Tuning a nanobody against a bacterial ABM domain protein

The target was a bacterial ABM domain-containing protein: MGWIEAVHLRAYSRLERDEAVSAFHQLTAPDHEKDLGGIELFRDIALDNDLCVCIHWRGEAPRRGKSNLGLQLAAAFSEFGQINYSVWTREGRVASKARSTHGKGAI

The starting binder was a nanobody: QVQLVESGGGSVQPGESLRLSCQASGRISFPYDMAWYRQAPGKQRELVARISLFGRTEYGDSAWGRFTISRDNTRNTVYLQMTSLNVEDTAVYYCNGAVAIPAGPGATEEYWGRGTQVTVSS

Predicted starting complex, target first:
Amino acid sequence: MGWIEAVHLRAYSRLERDEAVSAFHQLTAPDHEKDLGGIELFRDIALDNDLCVCIHWRGEAPRRGKSNLGLQLAAAFSEFGQINYSVWTREGRVASKARSTHGKGAI
Amino acid sequence: QVQLVESGGGSVQPGESLRLSCQASGRISFPYDMAWYRQAPGKQRELVARISLFGRTEYGDSAWGRFTISRDNTRNTVYLQMTSLNVEDTAVYYCNGAVAIPAGPGATEEYWGRGTQVTVSS
């Protein structure tokens, strides 16, 4: 079971949005961070200056905590705009069923 | 719980260069903001340079054009490259780190190293 942290940034301007994207690409994922599954960047389709840094964790969500990694990332991204930071655990999942078994034979 | 350890200080002649290092360790070894400060005898501690987790920099008036701060996040180390040193640069140089903590919105802690002496004399 996994959990996620969402660091939402509303950048002050297009310039700060672009600088935040550049800063994200400068990040070095810690190889030694226990249970880190990955860090992704998303841009809001409708709000051009809104970004979300999504931190994926393996294992069980902490009862009350924000991770040390998440706290430092949120603090560092705050120079580009206003931060909203939240922690999420899975409440449920509805799996989709594969409809076709003919994938073999196609290129 | 962060420890900051400075190294690279020493005695040099005017016009020479030194490189200071500060390695962060402990539970949180990558503070979101790191800086060098200095304090000469009888003077107030002053900012020399600051660098963010992403490499954005700020320089104090005394350092402008002569000093370069840099950061290696894979080694949890911040550097201060000092060139064209003069007698007025004689001071104790301190590493500083700012760490976000879960004690409320915007809550931070600051950590300081013990300092390293830089002496510039002919």

The site lay mostly along a helical stretch of the target, N68 to F80, with A23 and L27 alongside. In the binder's CDR1 loop, I28, F30 and Y32 gathered around target Q72. In CDR2, L53 touched target A76, F54 covered a hydrophobic patch, and R56 formed a salt bridge with target E79. In CDR3, A100 and P102 rested against target L71. Numbering runs sequentially along each chain, with no antibody scheme applied.

Every structure and binding outcome here was computed, not measured. Each trial changed the parent sequence, meaning the best binder so far, and was judged against it.

Trial 1 made the change I101T in CDR3, and the modelled complex appeared about as stable as the parent's. Isoleucine had only grazed target L71, and the smaller, polar threonine did the same, so there was probably little packing to lose. The parent sequence stayed.

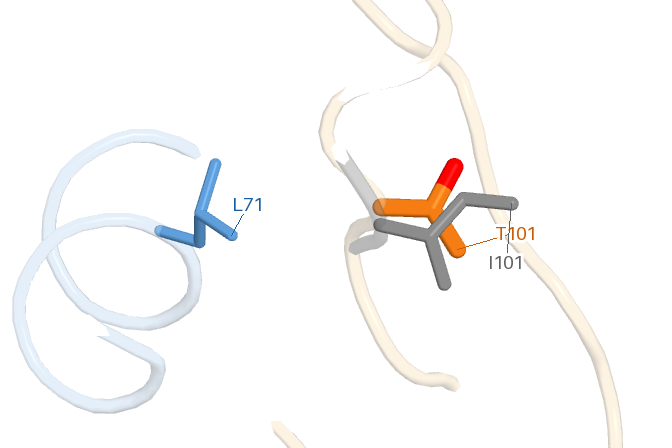
I101T beside target L71, with the old side chain in gray, the new one in orange and the target in blue. In every panel, a dashed line is a polar contact in that particular model; the text goes by what most predictions agree on, which may be fewer bonds.

Trial 2 was F54L in CDR2, and predicted binding went up. Phenylalanine had spread across target A23, L27, A76, F77 and F80, while leucine kept to A23, A76 and F77. Elsewhere, binder F30 gained a contact with target E33. A smaller hydrophobic side chain may have let the binder settle more comfortably, even while touching less of the patch. F54L entered the parent sequence.

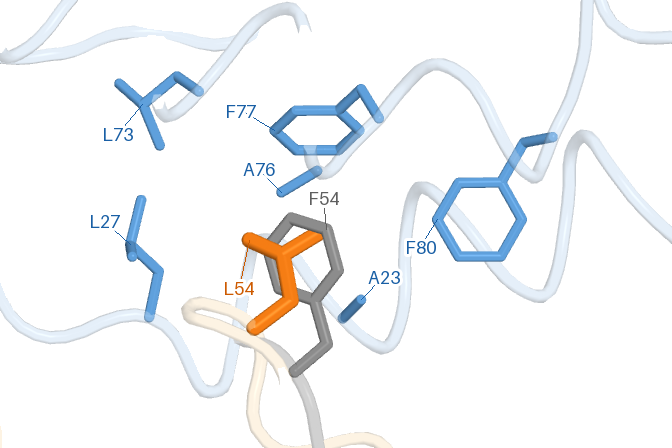
F54L among target A23, L27, A76, F77 and F80.

Trial 3 combined R56I, A98L and V99L, and much predicted affinity was lost. The variant could not be placed reliably on the target. Isoleucine could not have kept arginine's salt bridge to target E79, and the leucines added CDR3 bulk near target Q72, but either explanation is a guess. The changes were dropped.

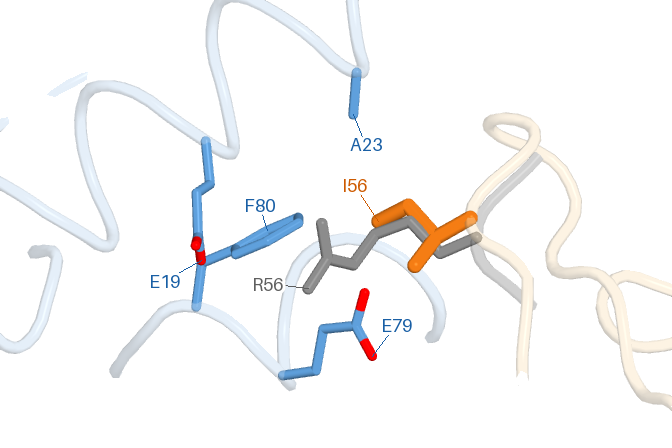
R56I with target E19, A23, E79 and F80.

Trial 4 brought I28T, Y32L and L54V, a variant one would expect to bind far more weakly than the parent. No dependable binding arrangement emerged. In the parent, I28 and Y32 flanked target Q72 while L54 sat on the hydrophobic patch, so shrinking them together may have removed too much support. None was kept.

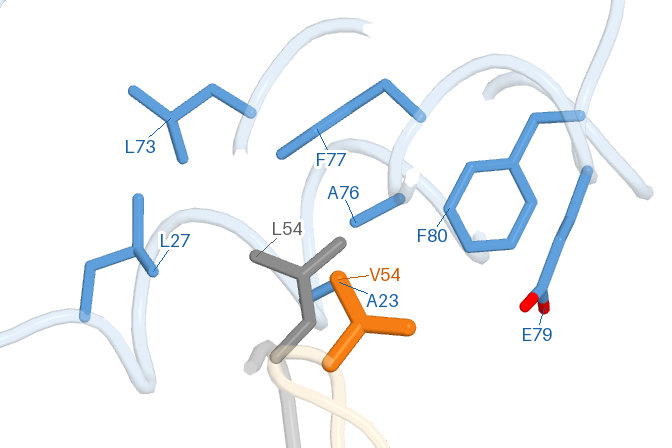
L54V near target A23, L27, A76, F77 and F80.

Carrying S52V, L54P and A100R, the modelled complex of trial 5 appeared far less stable, and its geometry was uncertain. Binder S52 had made no lasting target contact. Proline could have distorted the CDR2 backbone, and arginine could have crowded the spot where A100 met target L71 and Q72. The trial could not separate these effects, and the parent stood.

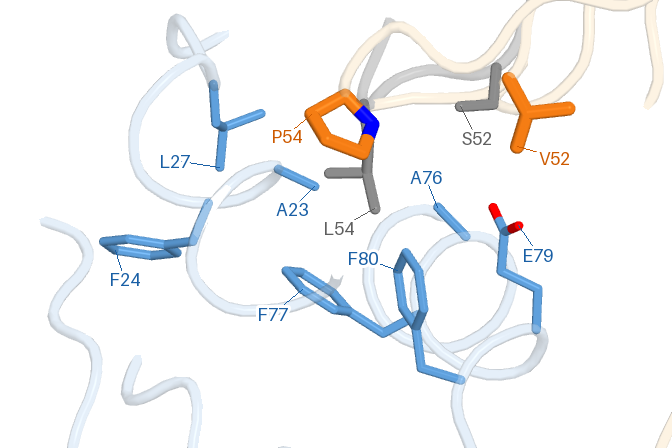
L54P and S52V, laid onto the earlier design's pose, near target A23, L27, A76 and F77.

For trial 6, Y32S in CDR1, the computed call was that binding went down. Serine kept the backbone hydrogen bond and some packing with target Q72, but it did not reach target A75 as tyrosine had. Binder I28 also lost touch with Q72. The ring thus seemed to supply packing of its own and perhaps to steady the loop. Tyrosine stayed.

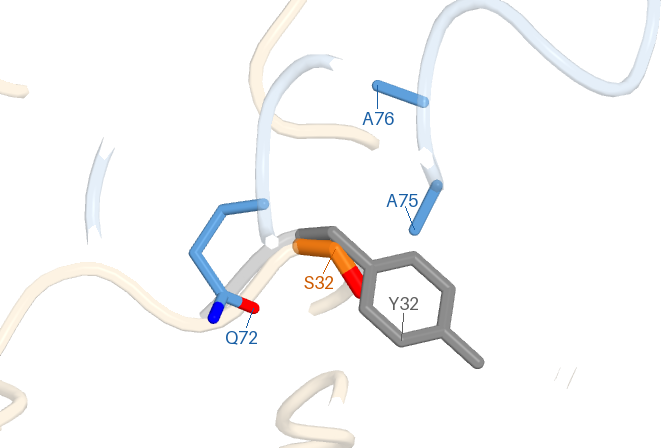
Y32S with target Q72, A75 and A76.

As a result of P102H in trial 7, predicted affinity was essentially neither gained nor lost. Proline had leaned on target L71, whereas histidine only brushed it, suggesting that this CDR3 contact could be loosened at little cost. The parent kept its proline.

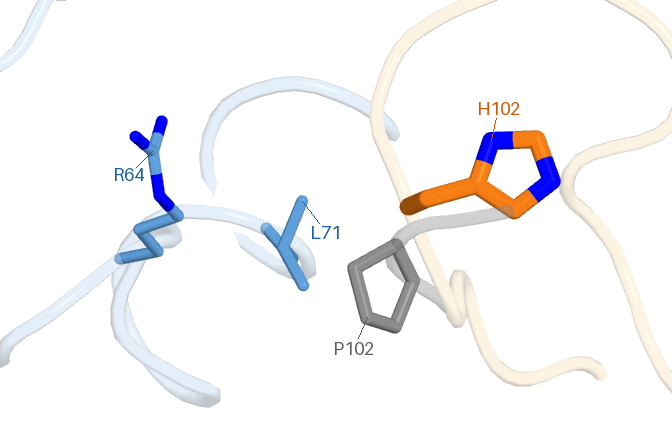
P102H beside target R64 and L71.

Trial 8 joined I28M, F30L and R56N, and one would expect this variant to bind much more weakly. Binder F30 had nestled among target P30, E33, N68, L69 and Q72, but leucine reached only P30. Methionine held target N68 and let go of Q72. Asparagine replaced the salt bridge to target E79 with a hydrogen bond and lost target F80. The missing ring was a plausible cause, though not an isolated one, and the set was discarded.

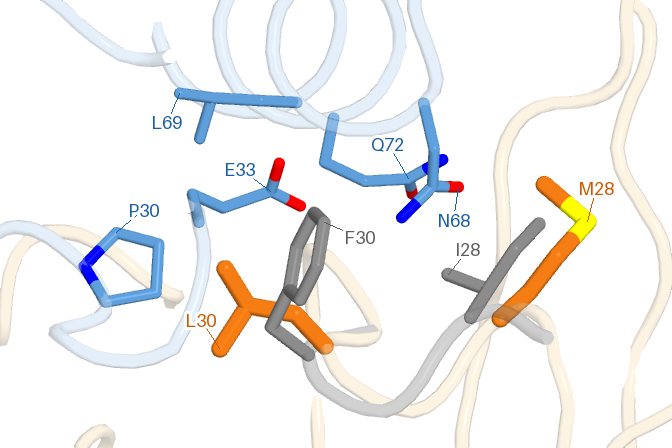
F30L and I28M among target P30, E33, N68, L69 and Q72.

With L54G, R56V and A98S in trial 9, the modelled complex looked far less stable than the parent's, and the binder found no convincing placement. Glycine removed the side chain that had covered target A23, A76 and F77, while valine offered nothing polar to target E79. Those losses seem likelier causes than the change at A98, which had scarcely met target Q72. The parent was retained.

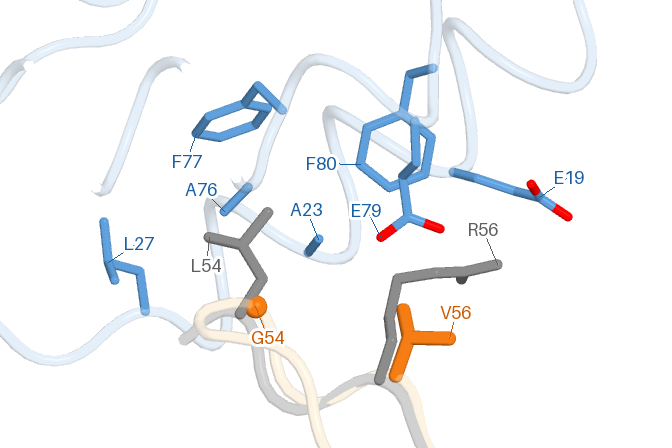
L54G and R56V, laid onto the earlier design's pose, near target A23, A76, F77, E79 and F80.

Trial 10 tried L54V, R56H and P102L, and predicted binding was down. Valine still reached target A23, A76 and F77. Histidine made a hydrogen bond to target E79 in place of the salt bridge and gave up target F80. Leucine at 102 hardly met target L71, although binder A103 picked up target K66. These modest shifts revealed no single cause, and nothing was carried forward.

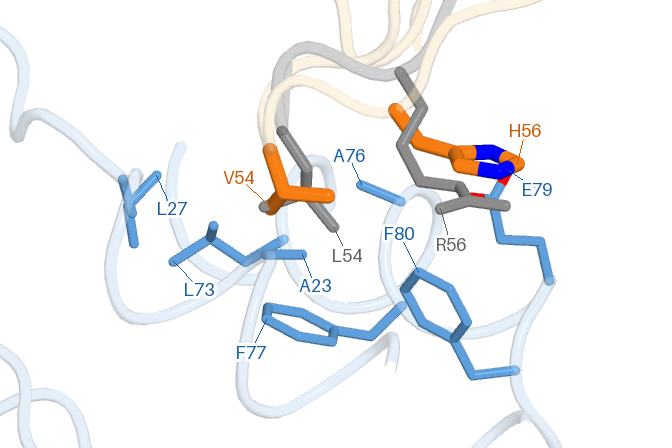
L54V and R56H with target A23, A76, F77, E79 and F80.

Trial 11 combined I28V, R56S and I101T, and predicted affinity was gained. Valine preserved the contacts with target N68 and Q72, serine traded arginine's salt bridge and packing for a hydrogen bond to target E79, and threonine still just skimmed target L71. The contacts do not readily explain the gain. A short serine may cost less to hold in place than a flexible arginine, but no change can take sole credit. All three entered the parent sequence, alongside F54L.

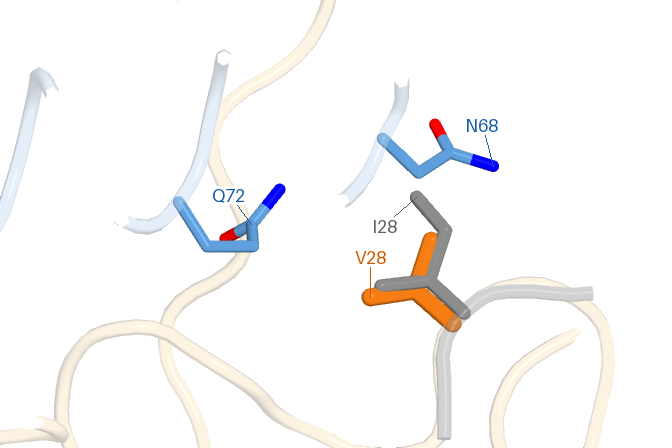
I28V beside target N68 and Q72.

One would expect the L54R variant of trial 12 to bind far more weakly than this new parent. Leucine had been lying against target A76 and F77, and with arginine there was no trustworthy bound structure. Burying a charge on a hydrophobic surface is costly, and the longer side chain may also have lacked room. Leucine stayed.

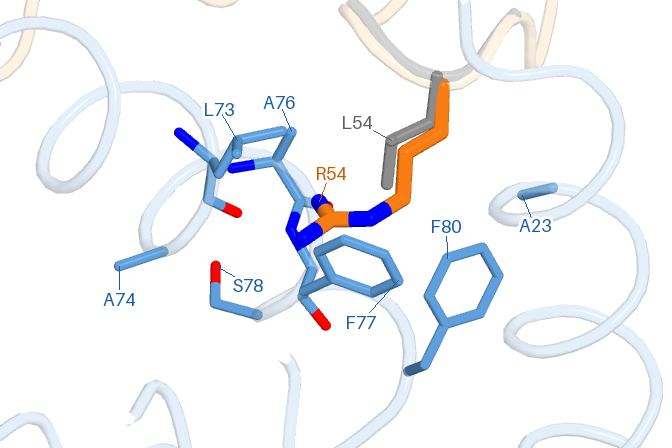
L54R, laid onto the earlier design's pose, among target A23, L73, A76, F77 and F80.

Carrying S56R, V99I and A100Q, the computed complex in trial 13 appeared less stable. Yet arginine formed salt bridges with target E19 and E79 and touched F80, while glutamine added target A75 to alanine's contacts. Isoleucine, like valine, only grazed target Q72. The added contacts do not account for the decline, and the changes were left behind.

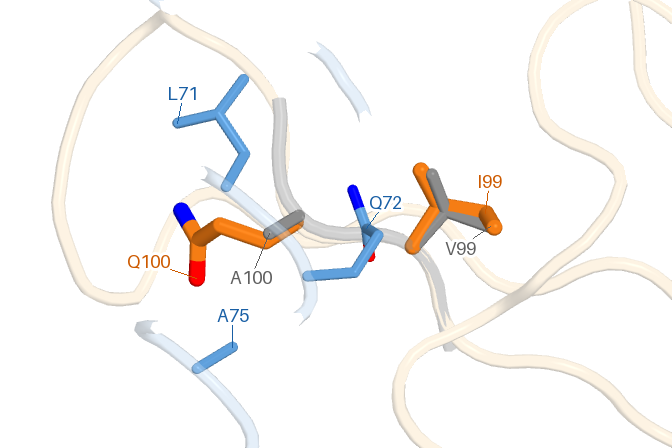
A100Q and V99I with target L71, Q72 and A75.

Trial 14 introduced S29T, F30H and A100T, and predicted binding fell sharply. Threonine at 29 gained a hydrogen bond to target H32, and threonine at 100 kept alanine's contacts with target L71 and Q72. Histidine, however, held only target P30, losing E33, N68, L69 and Q72. As in trial 8, a large setback accompanied lost packing at binder position 30, which the new hydrogen bond apparently could not offset. The parent stood.

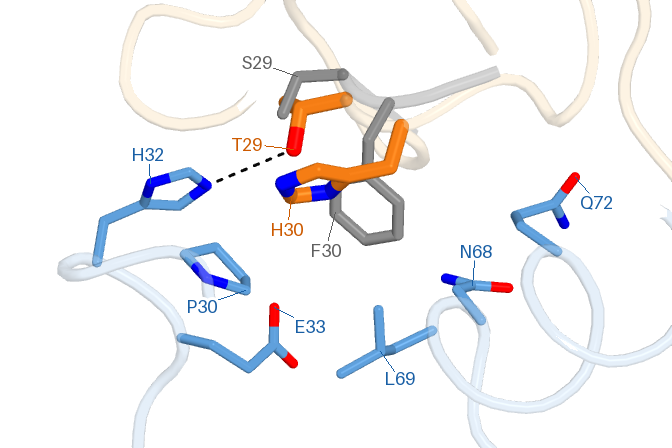
F30H and S29T among target P30, H32, E33, N68, L69 and Q72.

Trial 15 made F30I alone, and predicted affinity was lost. Isoleucine touched target P30 and L69 but missed E33, N68 and Q72, while binder R27 gained a backbone hydrogen bond to target N68. Being hydrophobic was evidently not enough here. The broad, flat ring seemed better able to span the gap between the target's loop and helix, and phenylalanine was kept.

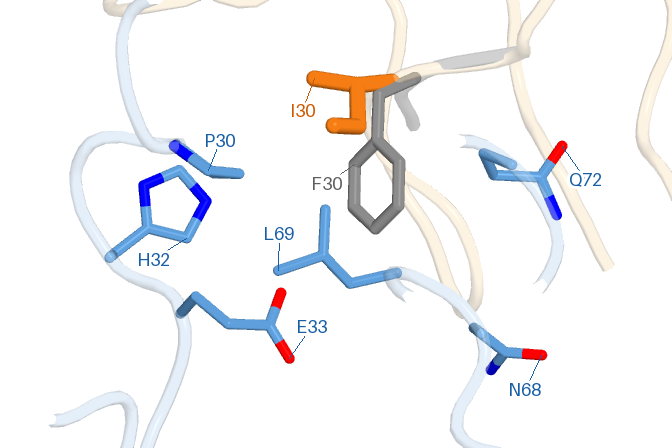
F30I with target P30, E33, N68, L69 and Q72.

Trial 16 put together F30N, L53M and L54F, giving a variant expected to bind far more weakly. Asparagine made only glancing contact with target P30, H32 and Q72. Methionine added target A76 to the Q72 and L73 that L53 now touched, and phenylalanine at 54 regained target A23, L27 and F80. Meanwhile binder S56 lost its hydrogen bond to target E79, and framework residue T74 came off target T28. A bulkier CDR2 with a weakened CDR1 may have shifted the whole binder. None of this was adopted.

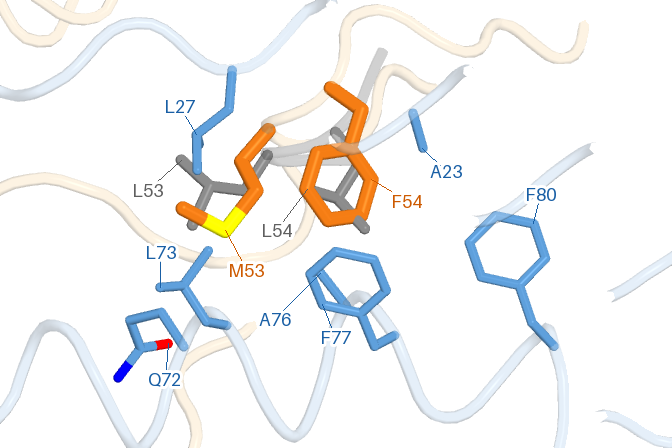
L54F and L53M among target A23, L27, Q72, L73, A76, F77 and F80.

Trial 17 repeated P102H on the current parent, and the modelled complex appeared about as stable. This time histidine kept proline's contact with target L71, reached target R64 and K66, and hydrogen-bonded to the K66 backbone. The extra contacts brought no clear benefit, which again suggested a tolerant position. Proline remained.

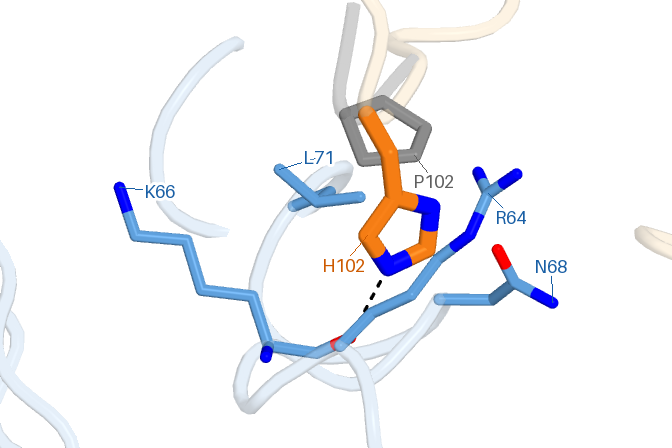
P102H with target R64, K66, N68 and L71.

For R27F, S29D and L53Y in trial 18, the computed call was a steep drop in binding, with no reliable placement on the target. Binder R27 had hardly touched target N68, and S29 had no steady partner. Tyrosine may have been too large where L53 met target Q72 and L73, or the more negative CDR1 may have been unwelcome near target E33. The parent was unchanged.

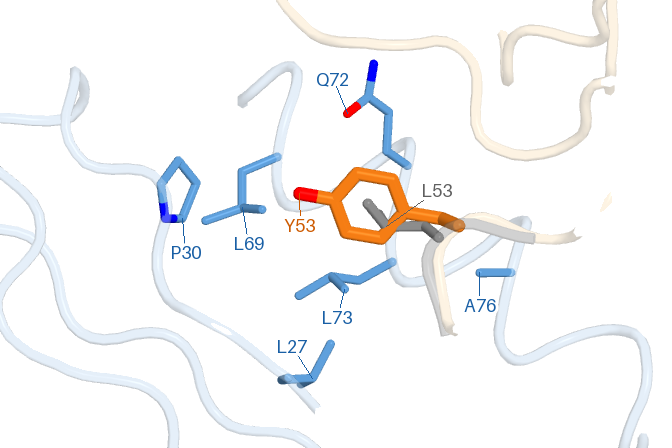
L53Y near target L27, P30, L69, Q72, L73 and A76.

As a result of A100Q alone in trial 19, predicted affinity was lost. Glutamine kept the packing against target L71 and the backbone hydrogen bond to Q72, and it added target A75, so the contacts gave no obvious reason. Confining a long polar side chain against a largely hydrophobic surface may have cost more than it returned. The same change may have contributed to the decline in trial 13. Alanine stayed.

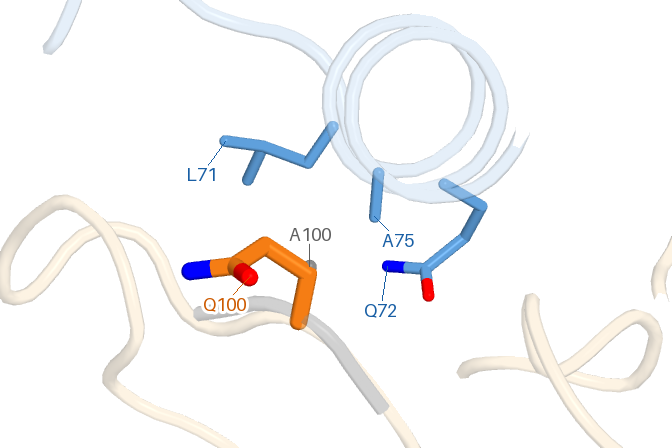
A100Q beside target L71, Q72 and A75.

The best design was the one from trial 11, carrying I28V, F54L, R56S and I101T. It was predicted to bind far better than the start, although its modelled interface was only moderately certain.

Its sequence was: QVQLVESGGGSVQPGESLRLSCQASGRVSFPYDMAWYRQAPGKQRELVARISLLGSTEYGDSAWGRFTISRDNTRNTVYLQMTSLNVEDTAVYYCNGAVATPAGPGATEEYWGRGTQVTVSS

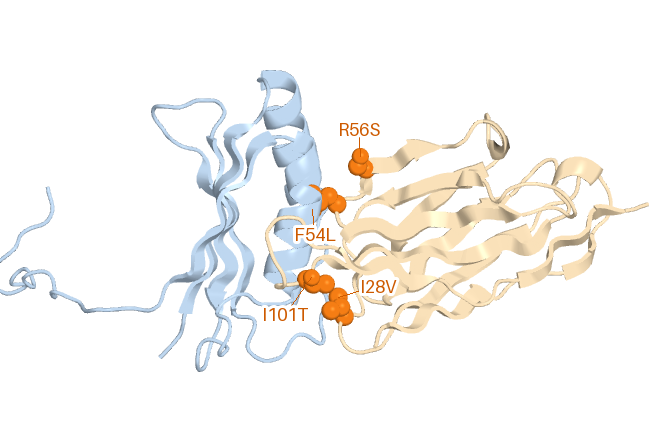
The whole final complex, with the target in pale blue, the binder in pale orange and the side chains that differ from the start as orange spheres.

In the binder's CDR1, the predictions favored aromatic rings: F30 to bridge the target's P30 and E33 loop to N68, L69 and Q72, and Y32 to lie over target Q72 and A75. Valine sufficed at 28. In CDR2 they favored a medium hydrophobic side chain at 54, with leucine preferred to phenylalanine against target A76 and F77. Beside it, the best design had L53 on target Q72 and L73 and a small polar S56 at target E79, so a salt bridge was not required. Framework residues N73 and T74 also met target T28, but were never varied.

In CDR3, the predictions favored a small alanine over glutamine at 100, next to target L71 and Q72, while 101 accepted threonine and 102 accepted histidine. They argued against giving up either CDR1 ring and against arginine at 54. Proline, glycine and valine at 54 also fared poorly, though only in company with other changes. Added contacts alone were a poor guide to predicted binding at this site.